# Mutating a minibinder against a putative Streptomycetaceae monooxygenase

The target was a putative monooxygenase from Streptomycetaceae.

Target sequence: MSEVTVVGRVVAKAGKEAELAQLLQAVIEPTRNEEGSLHYSIQQSIETPEEFIAIERWRHTEDLQRHFRSAHSQHLAAAVESLLAEPIKITTYRELTCGESPHEGDR

Starting binder: SREELIRMYEDWKEESLRKIREARERGIEVGFVAAQVEWQIRLIKSLIERGEDESARRTLEAFLQ

The two are predicted to dock like this:
Amino acid sequence: MSEVTVVGRVVAKAGKEAELAQLLQAVIEPTRNEEGSLHYSIQQSIETPEEFIAIERWRHTEDLQRHFRSAHSQHLAAAVESLLAEPIKITTYRELTCGESPHEGDR
Amino acid sequence: SREELIRMYEDWKEESLRKIREARERGIEVGFVAAQVEWQIRLIKSLIERGEDESARRTLEAFLQ
């Protein structure tokens, strides 16, 4: 089981940007307090302010799954649904290292 | 067994997509649920393809709750 990076992309309906931002901001601290949460931040696009991403790091995929079942995550899901202009996109990544020899194993 | 795991995955996937489709037909907004299911499908499929059957089963069982 390995560390996973997550990008969660959400796009607000016109005129709902501030309301979406407020709801997203409200889950930052509860999420950072979860077991296995290594990083959690919300970013708003500079060029297209209706677009937001959550940038997340989790110790194991199971911690991410537990996060999706959390009360604050489920409450957020219910509260934002009517505010979104586009389907939510959840994408996961593994970190690539810099400067390591090709013959060294992953960490 | 691996056959049983794949059957469980396909049944779960079919049921999940059916529920989303039915909710949309009723005019219910399901965008967040649909995004989670789409991600869950990609995750389980990847685990099975890599031969991580125990991890795939555990993950799928968590989704069934």
């Amino acid at each position: 089981m390995s560390e996973v990076t997550v990008v969660g992309r959400v796009v607000a309906k016109a005129g709902k940007e501030a309301e979406l931002a407020q709801l997203l901001q409200a889950v930052i601290e509860p999420t950072r307090n979860e077991e296995g949460s290594l990083h959690y931040s919300i970013q708003q696009s500079i060029e297209t302010p209706e677009e937001f991403i959550a940038i997340e790091r989790w110790r194991h995929t199971e911690d991410l799954q537990r996060h999706f079942r959390s009360a604050h995550s489920q409450h957020l899901a219910a509260a934002v649904e009517s505010l979104l202009a586009e389907p939510i996109k959840i994408t996961t990544y593994r970190e690539l290292t810099c400067g390591e020899s090709p013959h060294e194993g992953d960490r | 067994s691996r056959e049983e795991l794949i059957r469980m995955y396909e049944d779960w996937k079919e049921e999940s997509l059916r529920k989303i489709r039915e909710a949309r037909e009723r005019g219910i907004e399901v965008g967040f649920v649909a995004a989670q299911v789409e991600w869950q499908i990609r995750l389980i499929k990847s685990l099975i393809e890599r031969g991580e059957d125990e991890s795939a089963r555990r993950t799928l069982e968590a989704f069934l709750q």

All structures and mutation effects described here were predicted by computer, not measured.

## 1. Val30 to Met

Applied to this binder, Val30 to Met was predicted to be neutral for binding. In its binder loop, valine had no steady contact with the target. Methionine hydrogen-bonded to target Glu81, but through its backbone, making no direct use of the longer side chain.

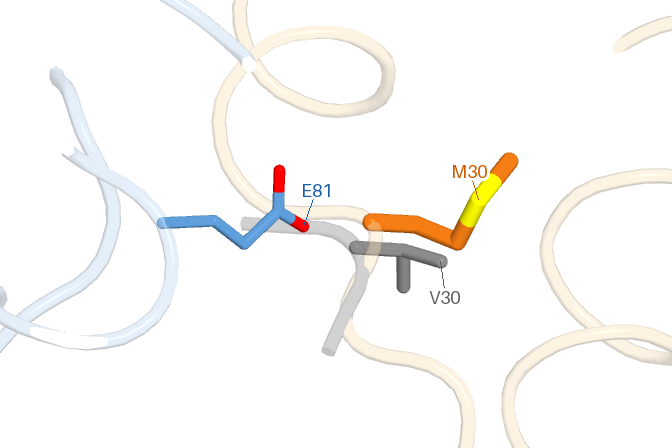
Val30 to Met, with the old side chain in gray, the new one in orange and target Glu81 in blue. These views use one predicted model apiece and draw its polar contacts as dashes; the text goes by what most predictions agree on, which may be fewer bonds.

## 2. Glu29 to His

Glu29 to His made no real difference to modelled binding. Glutamate in this binder loop rested against target Glu81, while histidine reached target Ala78 as well. Removing an acid from beside another acid sounds useful, but any repulsion was apparently cheap.

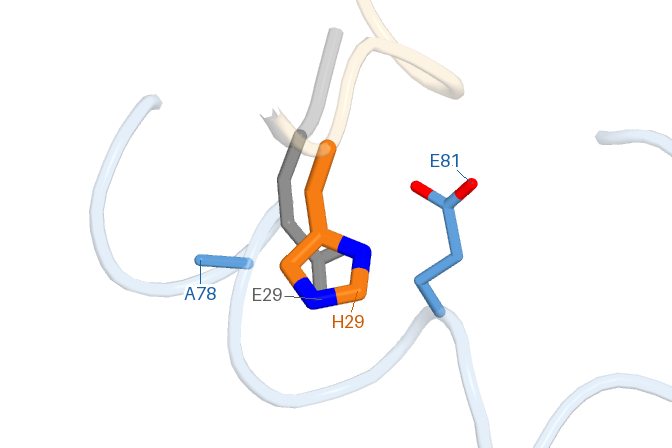
Glu29 to His near target Ala78 and Glu81, with the old binder overlaid on the new pose.

## 3. Ala35 to Val

With Ala35 to Val, in the binder's second helix, predicted binding stayed put. Alanine touched target Ile88 and Ile90, valine only Ile88, and binder Arg42 lost its hydrogen bond to the target's Ile90 backbone. New contacts elsewhere, including a salt bridge from binder Glu52 to target Arg94, may have compensated.

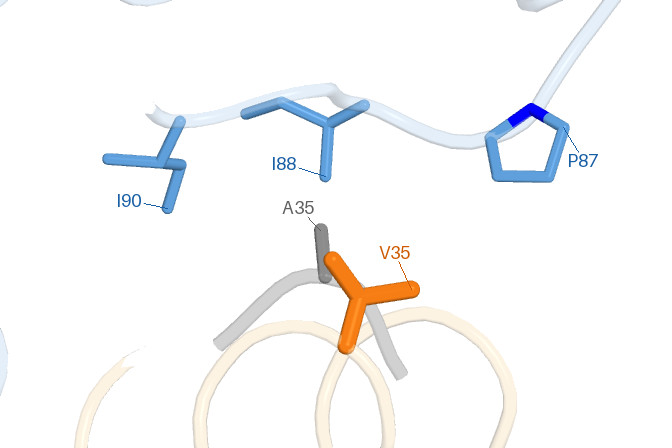
Ala35 to Val beside target Pro87, Ile88 and Ile90.

## 4. Ala35 to Trp and Thr59 to Leu

Computed against the running best, Ala35 to Trp with Thr59 to Leu came out negative for binding. The binder could no longer be placed reliably. A rigid tryptophan may not fit where alanine met target Ile88 and Ile90. Binder Thr59, in the third helix, had no steady contact, but its mutation could also have contributed.

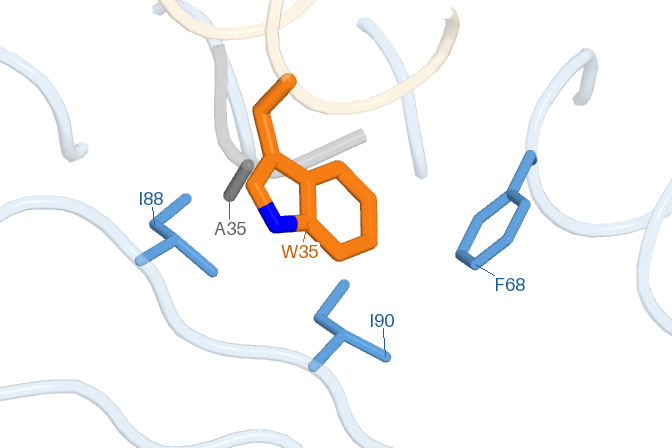
Ala35 to Trp with target Phe68, Ile88 and Ile90.

## 5. Glu29 to Arg and Arg42 to Glu

The variant with Glu29 to Arg and Arg42 to Glu was dropped, as it was predicted to bind worse. Binder Glu29 had touched target Glu81, and binder Arg42 had bonded to the target's Ile90 backbone; now no convincing arrangement emerged. Glutamate cannot donate that hydrogen bond, but step 3 lost it harmlessly, so the cause remained unclear.

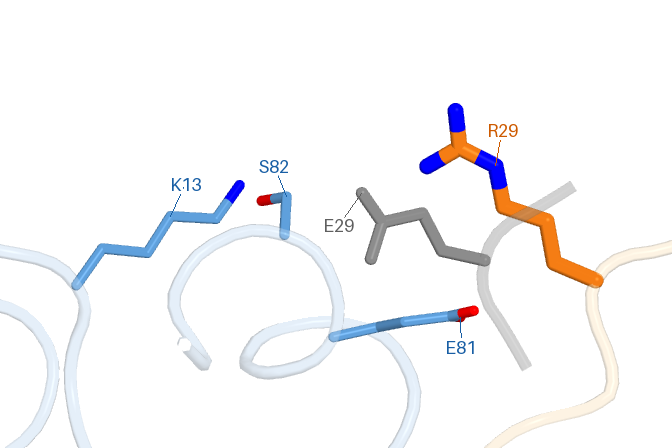
Glu29 to Arg near target Lys13, Glu81 and Ser82.

## 6. Phe63 to Tyr

Phe63 to Tyr was a loss for predicted binding. The phenylalanine, in the binder's third helix, had leaned on target Gln65, and adding a hydroxyl left the binder's placement uncertain. The contacts did not explain why.

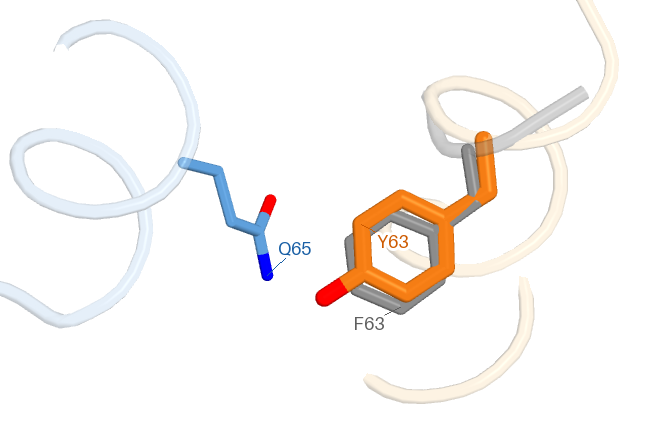
Phe63 to Tyr beside target Gln65, with the variant overlaid on the earlier design's pose.

## 7. Val30 to His and Gly31 to Arg

Together, Val30 to His and Gly31 to Arg were predicted to be neutral. Histidine reached target Ala78. Arginine kept glycine's backbone hydrogen bond to target Glu81, formed a salt bridge with it and bonded to the target backbone at Glu81 and Leu84, while binder Glu29 lost its contact. Such polar links may barely repay the cost of displacing water and immobilizing a flexible side chain.

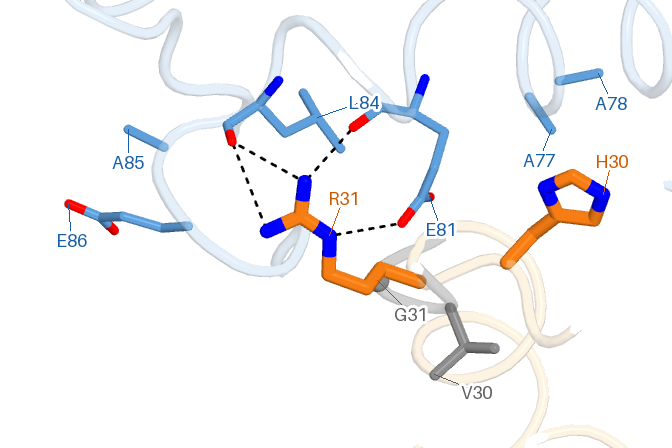
Val30 to His and Gly31 to Arg among target Ala78, Glu81, Leu84 and their neighbors.

## 8. Ala35 to Arg

For this binder, Ala35 to Arg was binding-neutral in the prediction. Arginine kept target Ile88 but traded Ile90 for Pro87. The binder shifted, bringing its Phe32 against target Val80 and losing its Arg42 hydrogen bond. A long, flexible side chain could evidently be accommodated here.

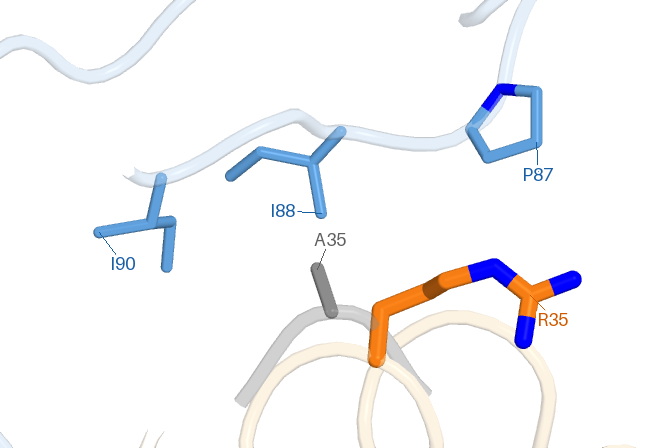
Ala35 to Arg beside target Pro87, Ile88 and Ile90.

## 9. Phe32 to Thr and Arg58 to Tyr

After Phe32 to Thr and Arg58 to Tyr, expected binding held level. Threonine kept the ring's contact with target Ala77, lost Ile88 and hydrogen-bonded to Glu81. Tyrosine lay against and bonded to target Glu62, which arginine had only grazed. These additions may have offset the lost nonpolar contact.

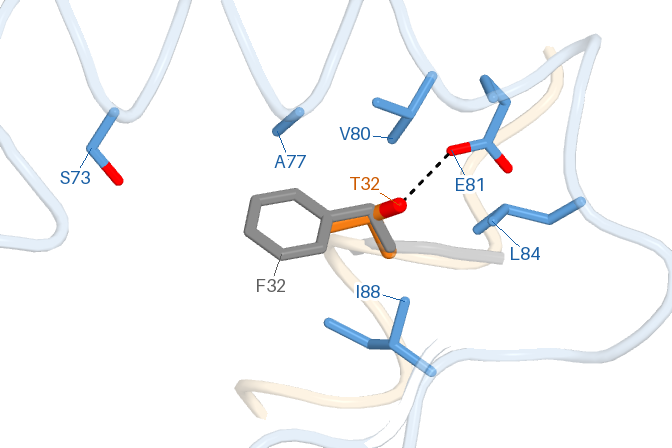
Phe32 to Thr with target residues including Ala77, Glu81 and Ile88.

## 10. Gly31 to Ser and Phe32 to Asp

The computed outcome of Gly31 to Ser with Phe32 to Asp was negative for binding, with no dependable bound structure. Glycine's backbone had bonded to target Glu81, and phenylalanine had covered target Ala77 and Ile88. A charge on that greasy patch was a plausible cause, though the pair could not separate it from serine's effect.

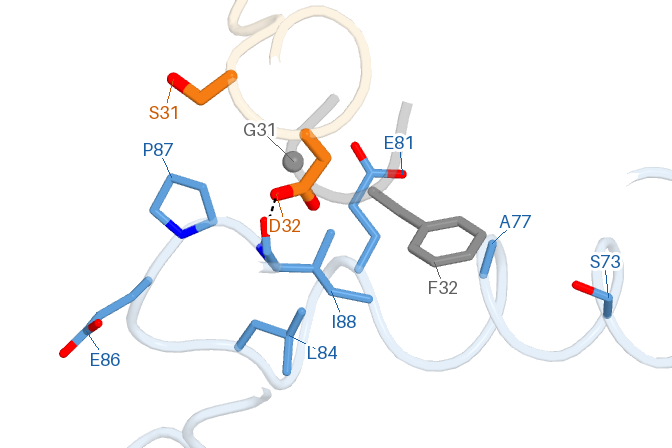
Gly31 to Ser and Phe32 to Asp near target Ala77, Glu81, Leu84 and Ile88.

## 11. Ala62 to Val

The Ala62 to Val variant was a keeper, predicted to bind better, and replaced the starting design as the running best. Alanine in the binder's third helix had only brushed target Gln65 and Arg69. Valine settled against target Glu62 and Gln65, and its backbone bonded to target Arg69.

Its extra methyl groups probably filled a gap between the helices. Elsewhere, binder Phe32 gained contacts with target Val80 and Glu81, although binder Arg42 lost its hydrogen bond.

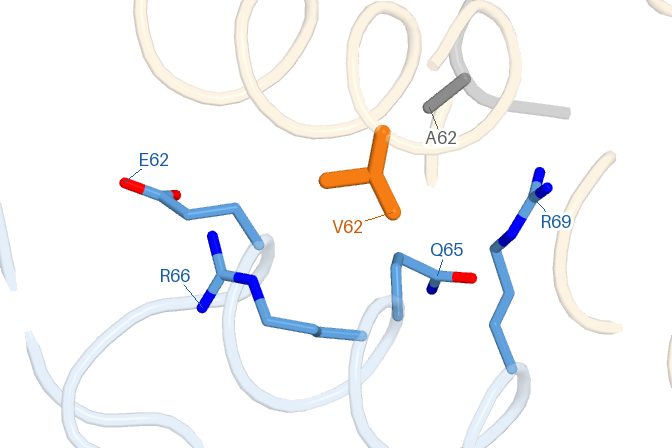
Ala62 to Val facing target Glu62, Gln65, Arg66 and Arg69.

## 12. Phe63 to Tyr alongside Val62

Applied to the new running best, Phe63 to Tyr was predicted to be neutral. Tyrosine kept the backbone hydrogen bond that phenylalanine now made to target Arg69, but lost contact with target Gln65. Binder Val62 may have steadied this helix enough to absorb a mutation that hurt in step 6.

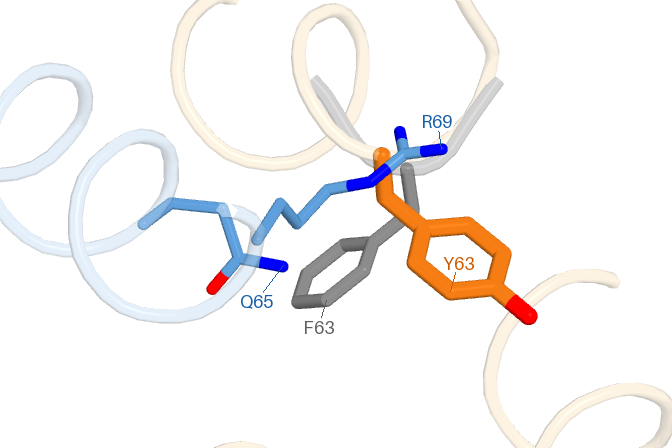
Phe63 to Tyr beside target Gln65 and Arg69.

## 13. Gln40 to Val

Gln40 to Val hindered modelled binding and left the binder without a trustworthy position. From the second helix, glutamine had touched and hydrogen-bonded to target Gln65. Valine is shorter, lacks a polar group and suits helices less well, any of which could have mattered.

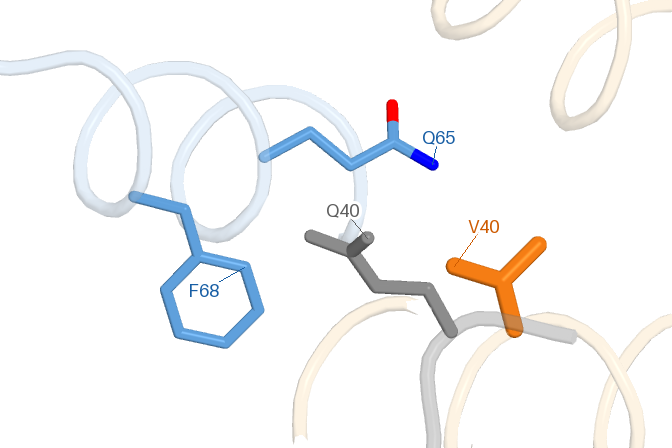
Gln40 to Val near target Gln65 and Phe68.

## 14. Phe32 to Asp

With Phe32 to Asp alone, predicted binding fell sharply, and no reliable complex emerged. The ring had nestled among target Ala77, Val80, Leu84 and Ile88. Since uncharged threonine was tolerated in step 9, albeit with a partner mutation, burying a charge was probably a larger problem than losing the ring.

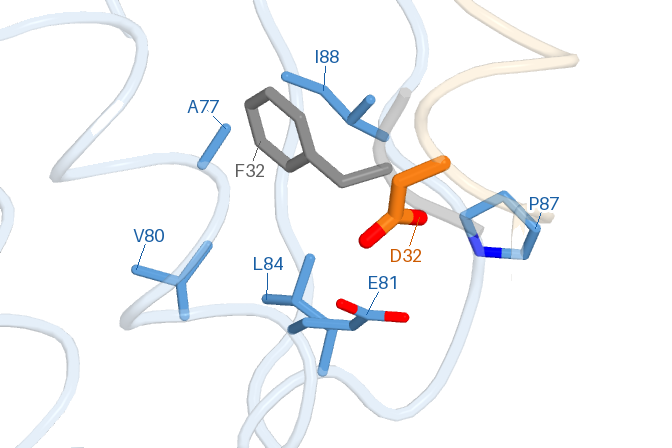
Phe32 to Asp among target Ala77, Val80, Leu84 and Ile88.

## 15. Val30 to Leu

Computed against the running best, Val30 to Leu was flat for binding. Both side chains merely skimmed target Glu81. As with methionine and histidine earlier, this loop position seemed too peripheral to matter much.

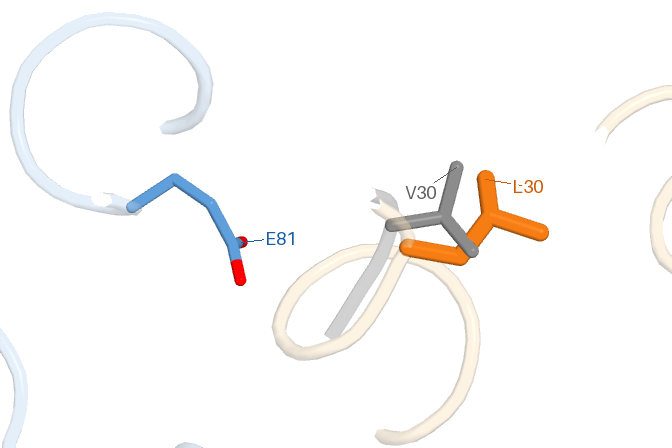
Val30 to Leu beside target Glu81.

## 16. Phe63 to Ala

The Phe63 to Ala variant was predicted to bind better and became the running best, retaining Val62. Alanine preserved both the contact with target Gln65 and the backbone bond to target Arg69. Binder Val62 traded target Glu62 for Arg66, and the backbone of the binder's own Gln65 bonded to target Arg69. Removing the ring may have let the helix end sit more comfortably.

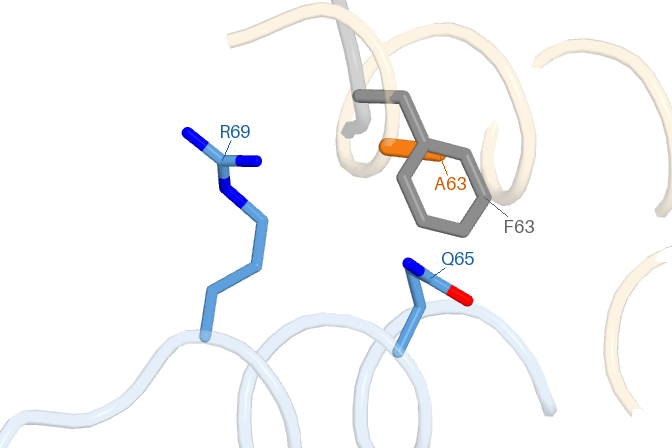
Phe63 to Ala with target Gln65 and Arg69.

## 17. Trp39 to Ala and Gln40 to Met

Trp39 to Ala with Gln40 to Met was a large gain for predicted binding, and both were carried forward. Tryptophan had covered target Leu64, Phe68 and Ile90 and bonded to Thr92; alanine touched only Ile90. Methionine gave up glutamine's hydrogen bond and lay across target Leu64, Gln65 and Phe68.

Binder Gln36 also gained a hydrogen bond to target Ser73, and binder Leu43 and Thr59 met target Thr61. Flexible methionine may have taken over the hydrophobic patch while removing the bulky ring let the helices approach. Neither mutation was tried alone, so the credit belonged to the pair.

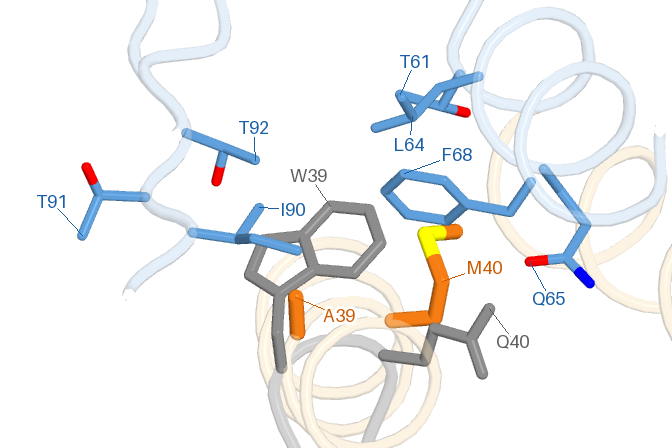
Trp39 to Ala and Gln40 to Met against target Leu64, Gln65, Phe68, Ile90 and Thr92.

## 18. Met40 to Asn

Met40 to Asn was predicted to be strongly detrimental to binding. Asparagine hydrogen-bonded to target Gln65 and still touched Phe68, but lost methionine's packing against Leu64 and Gln65. With alanine at binder position 39, a short polar side chain apparently could not replace that nonpolar reach.

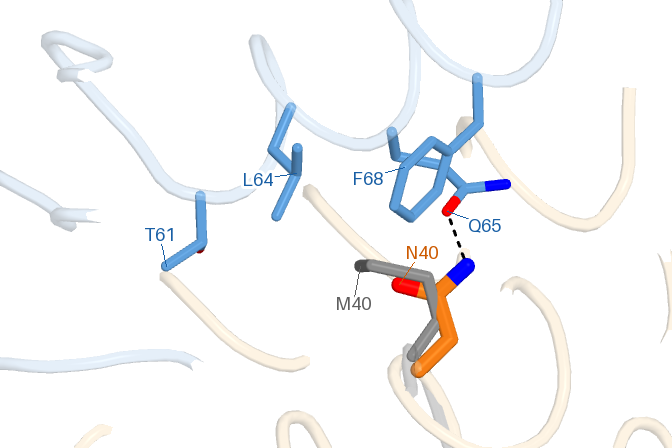
Met40 to Asn near target Thr61, Leu64, Gln65 and Phe68.

## The best design and what the predictions favored

The overall best came from step 17. It carried Trp39 to Ala, Gln40 to Met, Ala62 to Val and Phe63 to Ala, and was predicted to bind far better than the start, with a confidently modelled interface.

Final binder: SREELIRMYEDWKEESLRKIREARERGIEVGFVAAQVEAMIRLIKSLIERGEDESARRTLEVALQ

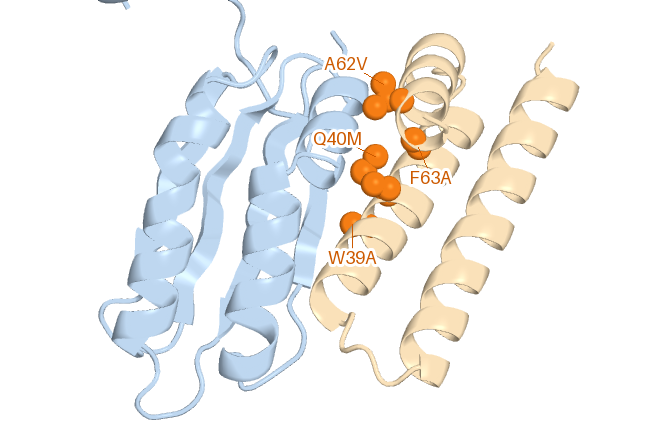
The final complex, with the target in pale blue, the binder in pale orange and the mutated side chains as orange spheres.

The predictions favored nonpolar anchors on the binder's second helix: Phe32 against target Ala77, Val80 and Ile88, and a long, flexible Met40, paired with a small Ala39, against target Leu64 and Phe68. On the third helix they favored compact Val62 and Ala63 beside target Gln65. Hydrogen bonds from the binder backbone to target Glu81 and Arg69 flanked these contacts.

Extra polar contacts around binder positions 29 to 31 brought no predicted benefit, nor did enlarging Ala35. The clearest things to avoid in the binder were aspartate at position 32 and short side chains such as valine or asparagine at position 40.